# Substitutions in a minibinder designed against Diabrotica thioredoxin

The target is thioredoxin from Diabrotica.

Target sequence: MLIEIENKADLQNRLKEAGDSLVILEFIASWCGPCKMIGPKVEQLAKRFQDILFFRIDVDEFEDISLQYEVTSMPTFVFMQNNETLETLIGANSEKLVQAVNTYYSLSD

Starting binder sequence: SEEELKELLKEMYIKEQALVEKLKEEGASKEERREARKEFQKDFQKEHGIEQDEEEWEKFMMAALPLRKEIRREQ

Backbone model:
């Protein structure tokens, strides 16, 4: 399930509502070519794994969130569960993204 | 140079934030703000001779990302 985050309060509320669900934060920007390239794969994963919460965050619109998660390159994927970071993936590597999703989904299920 | 890059990024950041704040006050949608930011970045880039192509612009913006903390602190 893919959700575009509207503000910091929205993110906090959605993390609270996530409960034990696997959460994946996707940090993107409009100028990020690799983010555009991997976008279809992220949407495909979000449709396939409806129990996984994908939160899409634009670093230019939500600088405070991007600074909180110390985003230094893009795209960045932060895998979370129960408000704990499980892993951070940097870059547009579709194969690594799919592997991490399958790994953490099987562990969280 | 690194210092010249930092000063350009500070100028761009300040102007970009002012644009976004004005658009929010005017009730612009998320998509409208995204498009305006994109056009501002392109215009700023051309004005300062930074852009040679889309790939060079991406490298510039990616290099700027880790410096945002320092730039914000100077505000």
């Amino acid at each position: 399930m893919l959700i575009e985050i509207e503000n910091k309060a929205d993110l906090q509320n959605r993390l609270k509502e996530a409960g034990d669900s696997l959460v994946i934060l996707e940090f993107i920007a409009s100028w990020c070519g690799p983010c555009k390239m991997i976008g279809p794969k992220v949407e495909q994963l979000a449709k396939r794994f409806q129990d996984i919460l994908f939160f899409r965050i634009d670093v230019d619109e939500f600088e405070d969130i991007s600074l909180q998660y110390e985003v230094t390159s893009m795209p960045t994927f932060v895998f979370m569960q129960n408000n704990e970071t499980l892993e951070t993936l940097i870059g547009a590597n579709s194969e690594k993204l799919v592997q991490a999703v399958n790994t953490y989904y099987s562990l969280s299920d | 140079s690194e210092e010249e890059l930092k000063e350009l990024l500070k100028e761009m950041y300040i102007k970009e934030q002012a644009l976004v704040e004005k658009l929010k006050e005017e009730g612009a949608s998320k998509e409208e703000r995204r498009e305006a930011r994109k056009e501002f970045q392109k215009d700023f880039q051309k004005e300062h001779g930074i852009e040679q192509d889309e790939e060079e612009w991406e490298k510039f913006m990616m290099a700027a990302l880790p410096l945002r903390k320092e730039i914000r602190r100077e505000q």

All structures and outcomes are computed rather than measured, with each effect drawn from a comparison of predicted interfaces.

## Step 1: R37L

R37L replaces an arginine in binder helix 2 whose contacts are unknown, since the starting design cannot be placed reliably on the target. Predicted binding is reduced, and R37 stays. The variant's placement is also uncertain, so no contact explains the result.

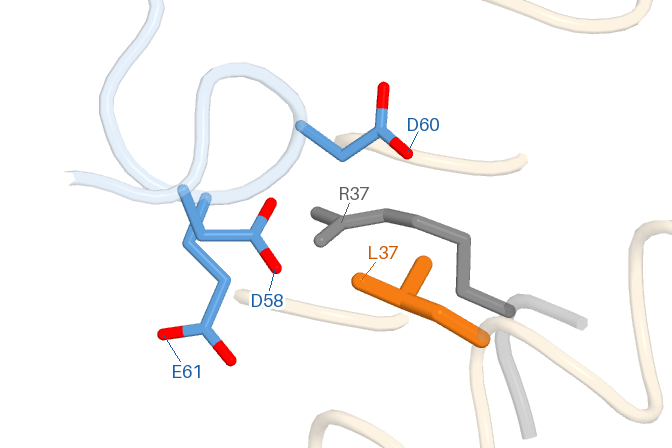
R37L near target D58, D60 and E61, with the old side chain gray, the new one orange and target residues blue. In every panel, a dashed line is a polar contact in that particular model; only those that persist from model to model count as bonds in the text.

## Step 2: R68L

In helix 3 of the starting design, R68L replaces another arginine with no assignable contacts. The variant comes out ahead in the prediction and becomes the best design so far. The binder now adopts a defined position, although L68 only grazes target E63. So slight a contact does not readily account for the gain.

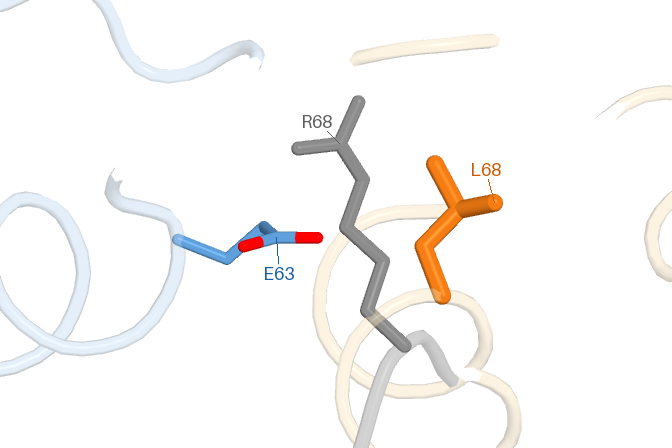
R68L beside target E63, with the old binder overlaid on the new pose.

## Step 3: M61L

Binder M61, in helix 3, rests against target W31, and M61L exchanges it for leucine. The substitution is predicted to weaken binding greatly and is discarded. The binder no longer has a reliable placement. Leucine is also hydrophobic, so methionine's longer, unbranched shape probably matters for fitting the tryptophan ring.

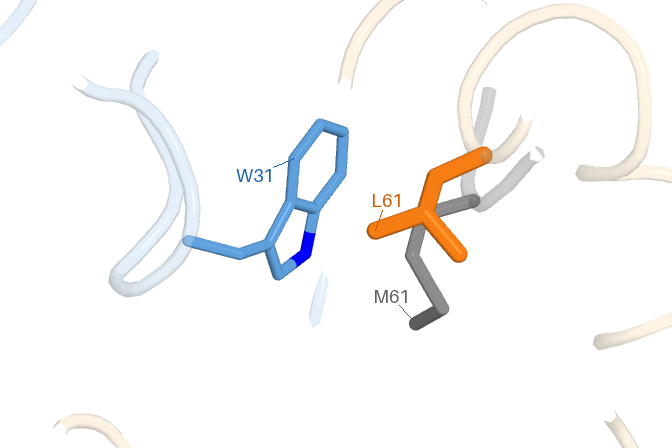
M61L beside target W31.

## Step 4: E16W

E16W puts tryptophan in binder helix 1, replacing a glutamate that lies near the similarly charged target D60. Predicted binding is improved, and W16 is carried forward with L68.

W16 lies against target D60 and hydrogen-bonds to it. The binder shifts, so that its Q17 meets target E63 and its K24 forms a salt bridge and a backbone hydrogen bond with target E61. Binder K30 leaves target E4, I5 and E6. The likely benefit is that a repelling charge gives way to a broad ring able to donate a hydrogen bond.

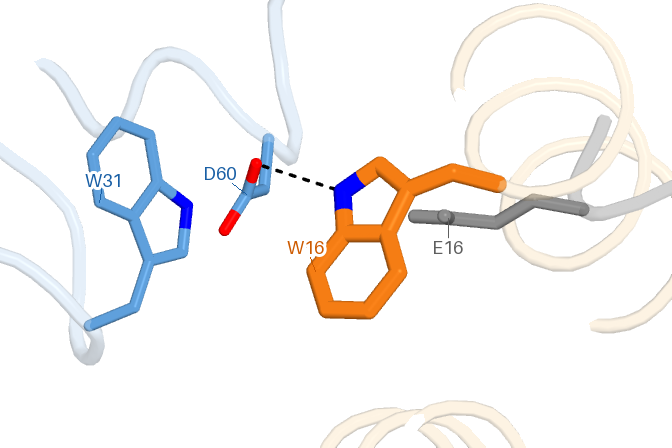
E16W near target W31 and D60, with the old binder overlaid on the new pose.

## Step 5: M61L

M61L is now made with W16 present, while binder M61 still contacts target W31. By the model, this variant is far less likely to bind, so methionine stays. A dependable placement is again lost, suggesting that W16 cannot offset a poor fit at position 61.

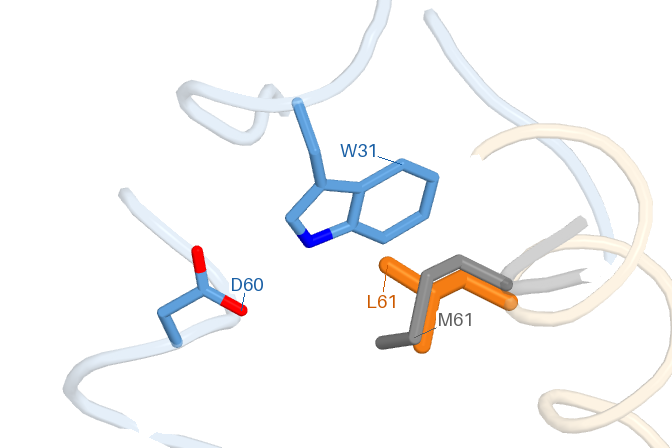
M61L near target W31 and D60.

## Step 6: L68R

L68R restores the starting arginine in helix 3, where binder L68 now touches target E63 and L67. The substitution is predicted to strengthen binding, giving a new best design so far.

R68 keeps the contact with target L67 and hydrogen-bonds to target S66 and the V71 backbone. Binder Y13 gains packing and a hydrogen bond with target E63, and binder W16 reaches target W31. Binder L65 and P66 lose contact with target M74 and T72, respectively. Since leucine is preferred in step 2, arginine's advantage may depend on the shifted pose that accompanies W16.

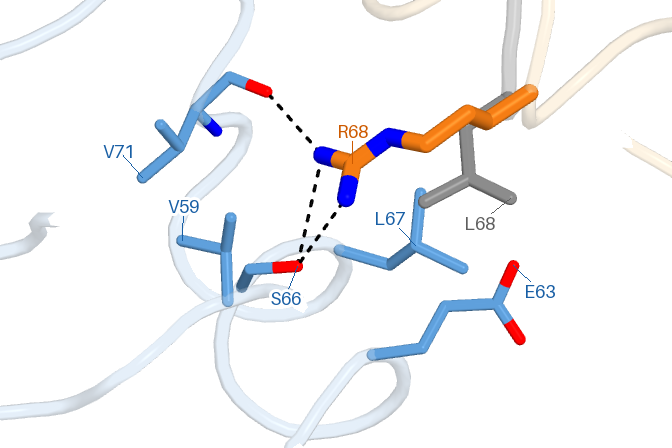
L68R among target V59, E63, S66, L67 and V71.

## Step 7: R68Q

R68Q substitutes glutamine for the binder arginine that engages target S66, L67 and V71. The variant falls far behind in the prediction and is set aside. Q68 merely brushes target E63 and L67, the binder moves, and its W16 parts from target W31. Glutamine can donate hydrogen bonds but is probably too short to reproduce those of arginine.

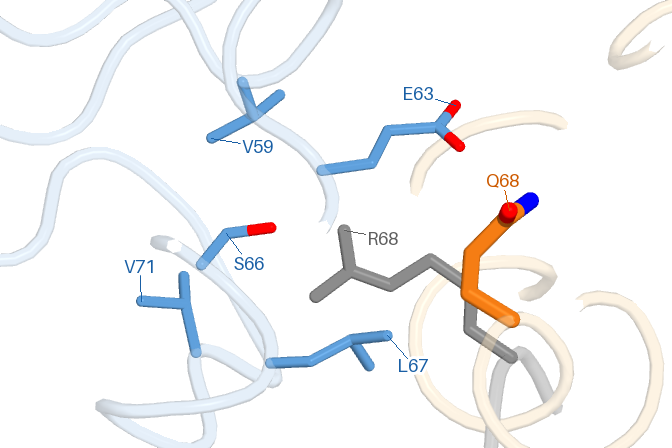
R68Q with target V59, E63, S66, L67 and V71.

## Step 8: R68Y

R68Y places an aromatic ring where binder R68 meets target S66, L67 and V71. Predicted binding drops sharply, and R68 is retained.

Y68 makes only marginal contact with target D60 and L67. Binder W16 loses its packing on target W31 and D60, and its hydrogen bond moves to the D60 backbone. New links from binder K30 and R34 to target I5 and E4 do not compensate. A rigid ring seems unable to follow arginine's path to its partners.

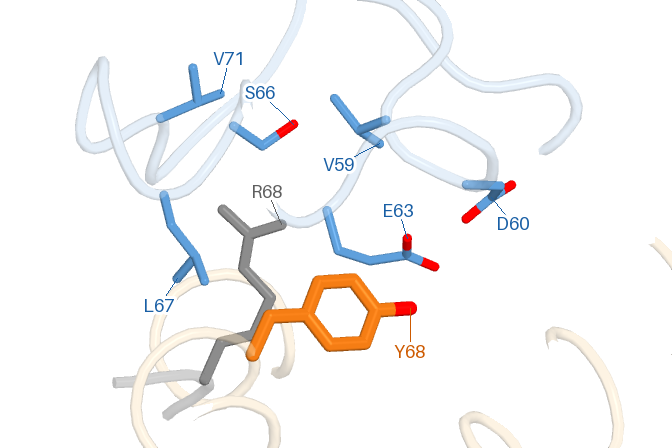
R68Y with target V59, D60, E63, S66, L67 and V71.

## Step 9: E58R

In helix 3, E58R reverses the charge of a binder residue that touches target C32 and hydrogen-bonds to the target G33 backbone. The model rates this design less likely to bind, and E58 stays. R58 lies along target W31, C32 and P34 but lacks the hydrogen bond. Glutamate can accept a bond from a backbone NH, whereas arginine's side chain cannot, which may outweigh the added packing.

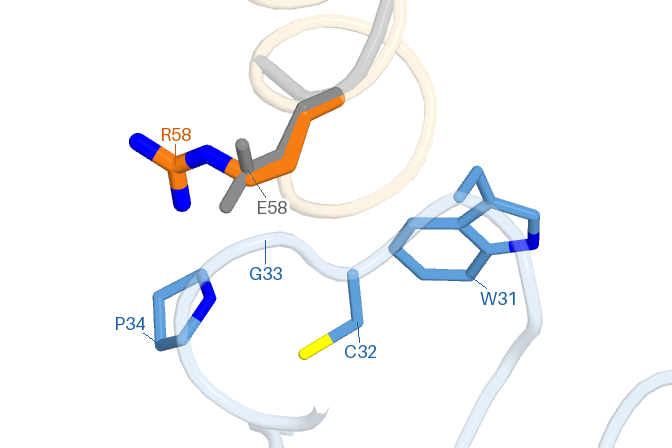
E58R beside target W31, C32, G33 and P34.

## Step 10: M61N

M61N introduces a short polar side chain where binder M61 meets target W31. Predicted binding is greatly reduced, and the substitution is dropped.

N61 still touches target W31, but binder W16 loses that ring and moves its hydrogen bond to the target D60 backbone. Binder R37 switches its salt bridge from target E61 to D60, and binder R34 pairs with target E4. Asparagine probably offers the ring too little nonpolar surface.

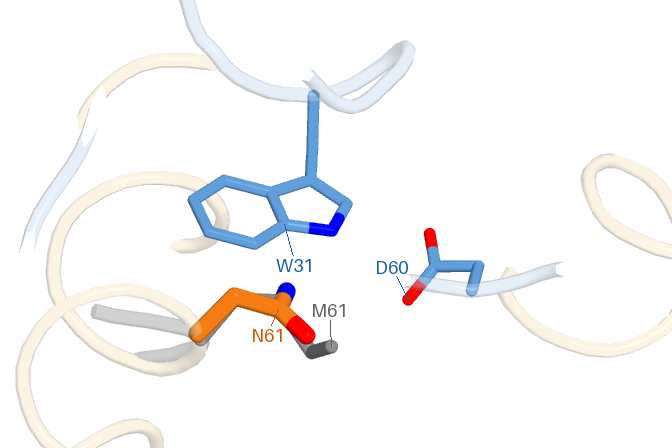
M61N near target W31 and D60.

## Step 11: Y13N

Y13N shortens a binder residue in helix 1 that both lies against target E63 and hydrogen-bonds to it. The prediction puts this variant far behind the best design so far, which keeps Y13.

N13 preserves the hydrogen bond but not the packing. Binder W16 loses its contact with target W31 and its hydrogen bond to target D60, while binder Q17 leaves target E63 for the D60 backbone. Despite new contacts from binder V20 and K24, the tyrosine ring appears important for seating helix 1.

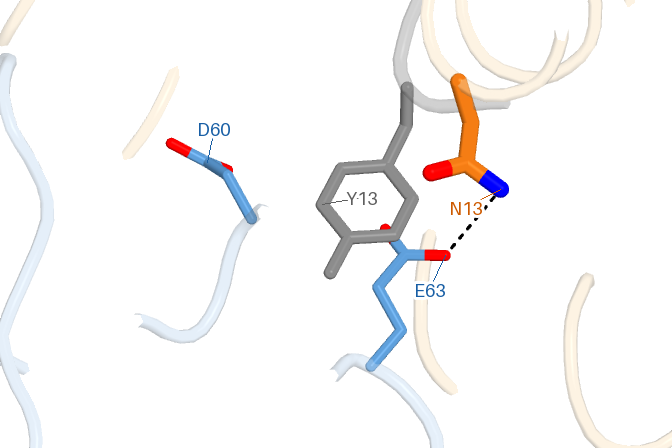
Y13N near target D60 and E63, with the old binder overlaid on the new pose.

## Step 12: K30H

K30H changes a lysine in binder helix 2 that now has no consistent target contact. Binding is predicted to weaken, so K30 remains. H30 also finds no lasting partner, while target D60 loses packing from binder R37 and gains it from binder V20. These indirect changes do not clearly explain the loss.

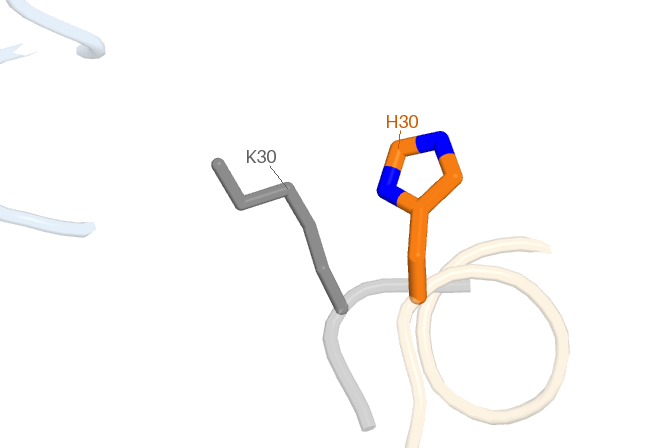
K30H, with the old binder overlaid on the new pose and no target residue close enough to draw.

## Step 13: Q17E

Binder Q17, in helix 1, sits against target E63, and Q17E gives it a negative charge with little change in shape. The variant comes out behind in the prediction and is not kept. E17 maintains the contact but brings two carboxylates together. Their repulsion probably outweighs new contacts from binder L65 and K69 to target M74 and E70.

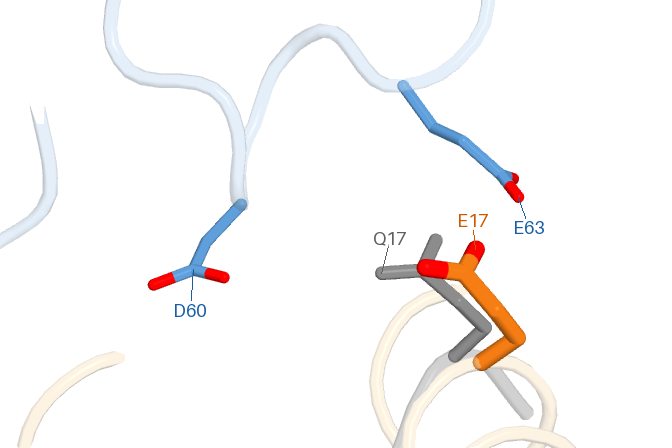
Q17E near target D60 and E63.

## Step 14: L5A

L5A trims a leucine in binder helix 1 that has no regular partner on the target. Predicted binding is essentially unchanged, and L5 is kept. A5 likewise makes no stable contact. Binder K69 gains a salt bridge with target E70 while binder E21 approaches the like-charged target E63, effects that may be small or may cancel.

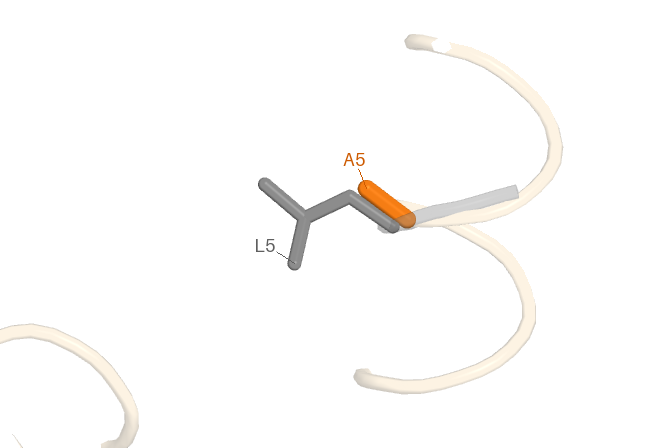
L5A, with no target residue close enough to draw.

## Step 15: M61Y

M61Y replaces the binder methionine lying against target W31 with tyrosine. Much weaker binding is predicted, and M61 stays.

Y61 touches target W31 and hydrogen-bonds to target D60. Binder R34, R37 and W57 gain contacts with target S30, D60 and W31, respectively, but binder L65 loses target W31. The bulky ring may disturb the fit around that tryptophan, though the contacts alone do not explain so large a loss.

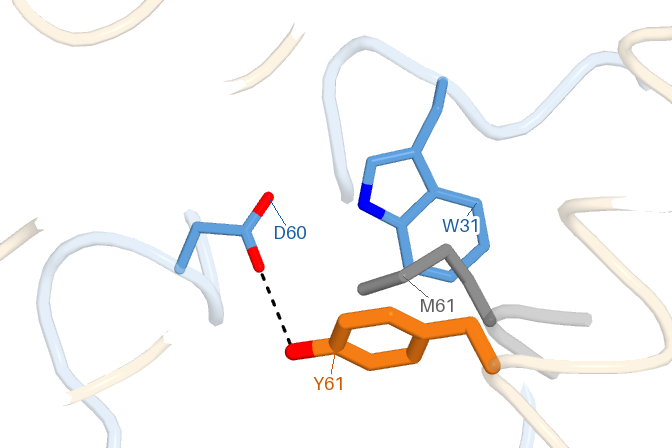
M61Y near target W31 and D60.

## Step 16: Q45E

Q45E adds a negative charge in binder helix 2, at a glutamine without persistent target contacts. The prediction is about level with the best design so far, which retains Q45. E45 does not engage the target either. Binder R72 loses its packing against target L67, apparently at little cost.

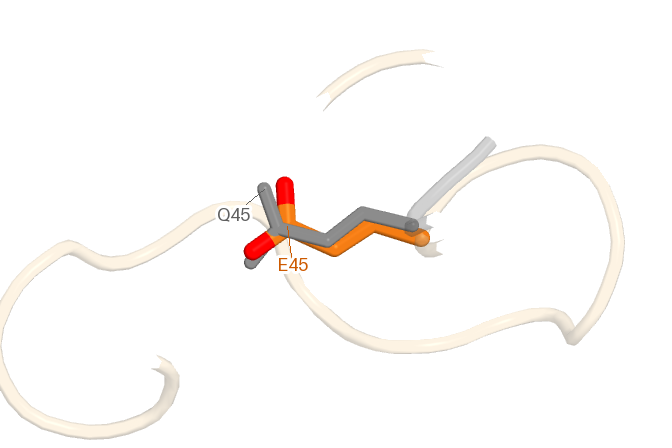
Q45E, with no target residue close enough to draw.

## The resulting design and what the predictions favor

The best design overall is the one from step 6: SEEELKELLKEMYIKWQALVEKLKEEGASKEERREARKEFQKDFQKEHGIEQDEEEWEKFMMAALPLRKEIRREQ

Because position 68 returns to arginine, it differs from the start only by E16W. It is far more likely to bind, by the model, and its interface is predicted with confidence.

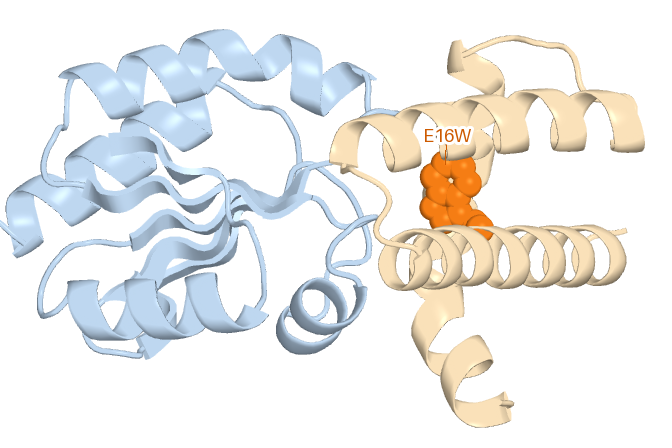
The final complex, with the target pale blue, the binder pale orange and the E16W side chain as orange spheres.

The predictions favor close nonpolar packing around target W31, supplied by binder W16, M61, M62 and L65. Position 61 is best served by flexible methionine, as branched leucine, polar asparagine and bulky tyrosine all greatly reduce predicted binding. Nearby, binder position 58 favors glutamate over arginine, probably as a hydrogen-bond acceptor for the target G33 backbone.

Against the target's acidic D60, E61 and E63, the predictions favor aromatic hydrogen-bond donors at binder positions 13 and 16 and neutral glutamine at 17. Binder R33, R37 and R72 add modelled salt bridges to this patch. With W16 present, position 68 favors arginine, which reaches target S66 and the V71 backbone.

The predictions argue against negative charge at binder positions 16 and 17, removal of the ring at 13, and substitutions that add contacts elsewhere while pulling binder W16 or L65 away from target W31.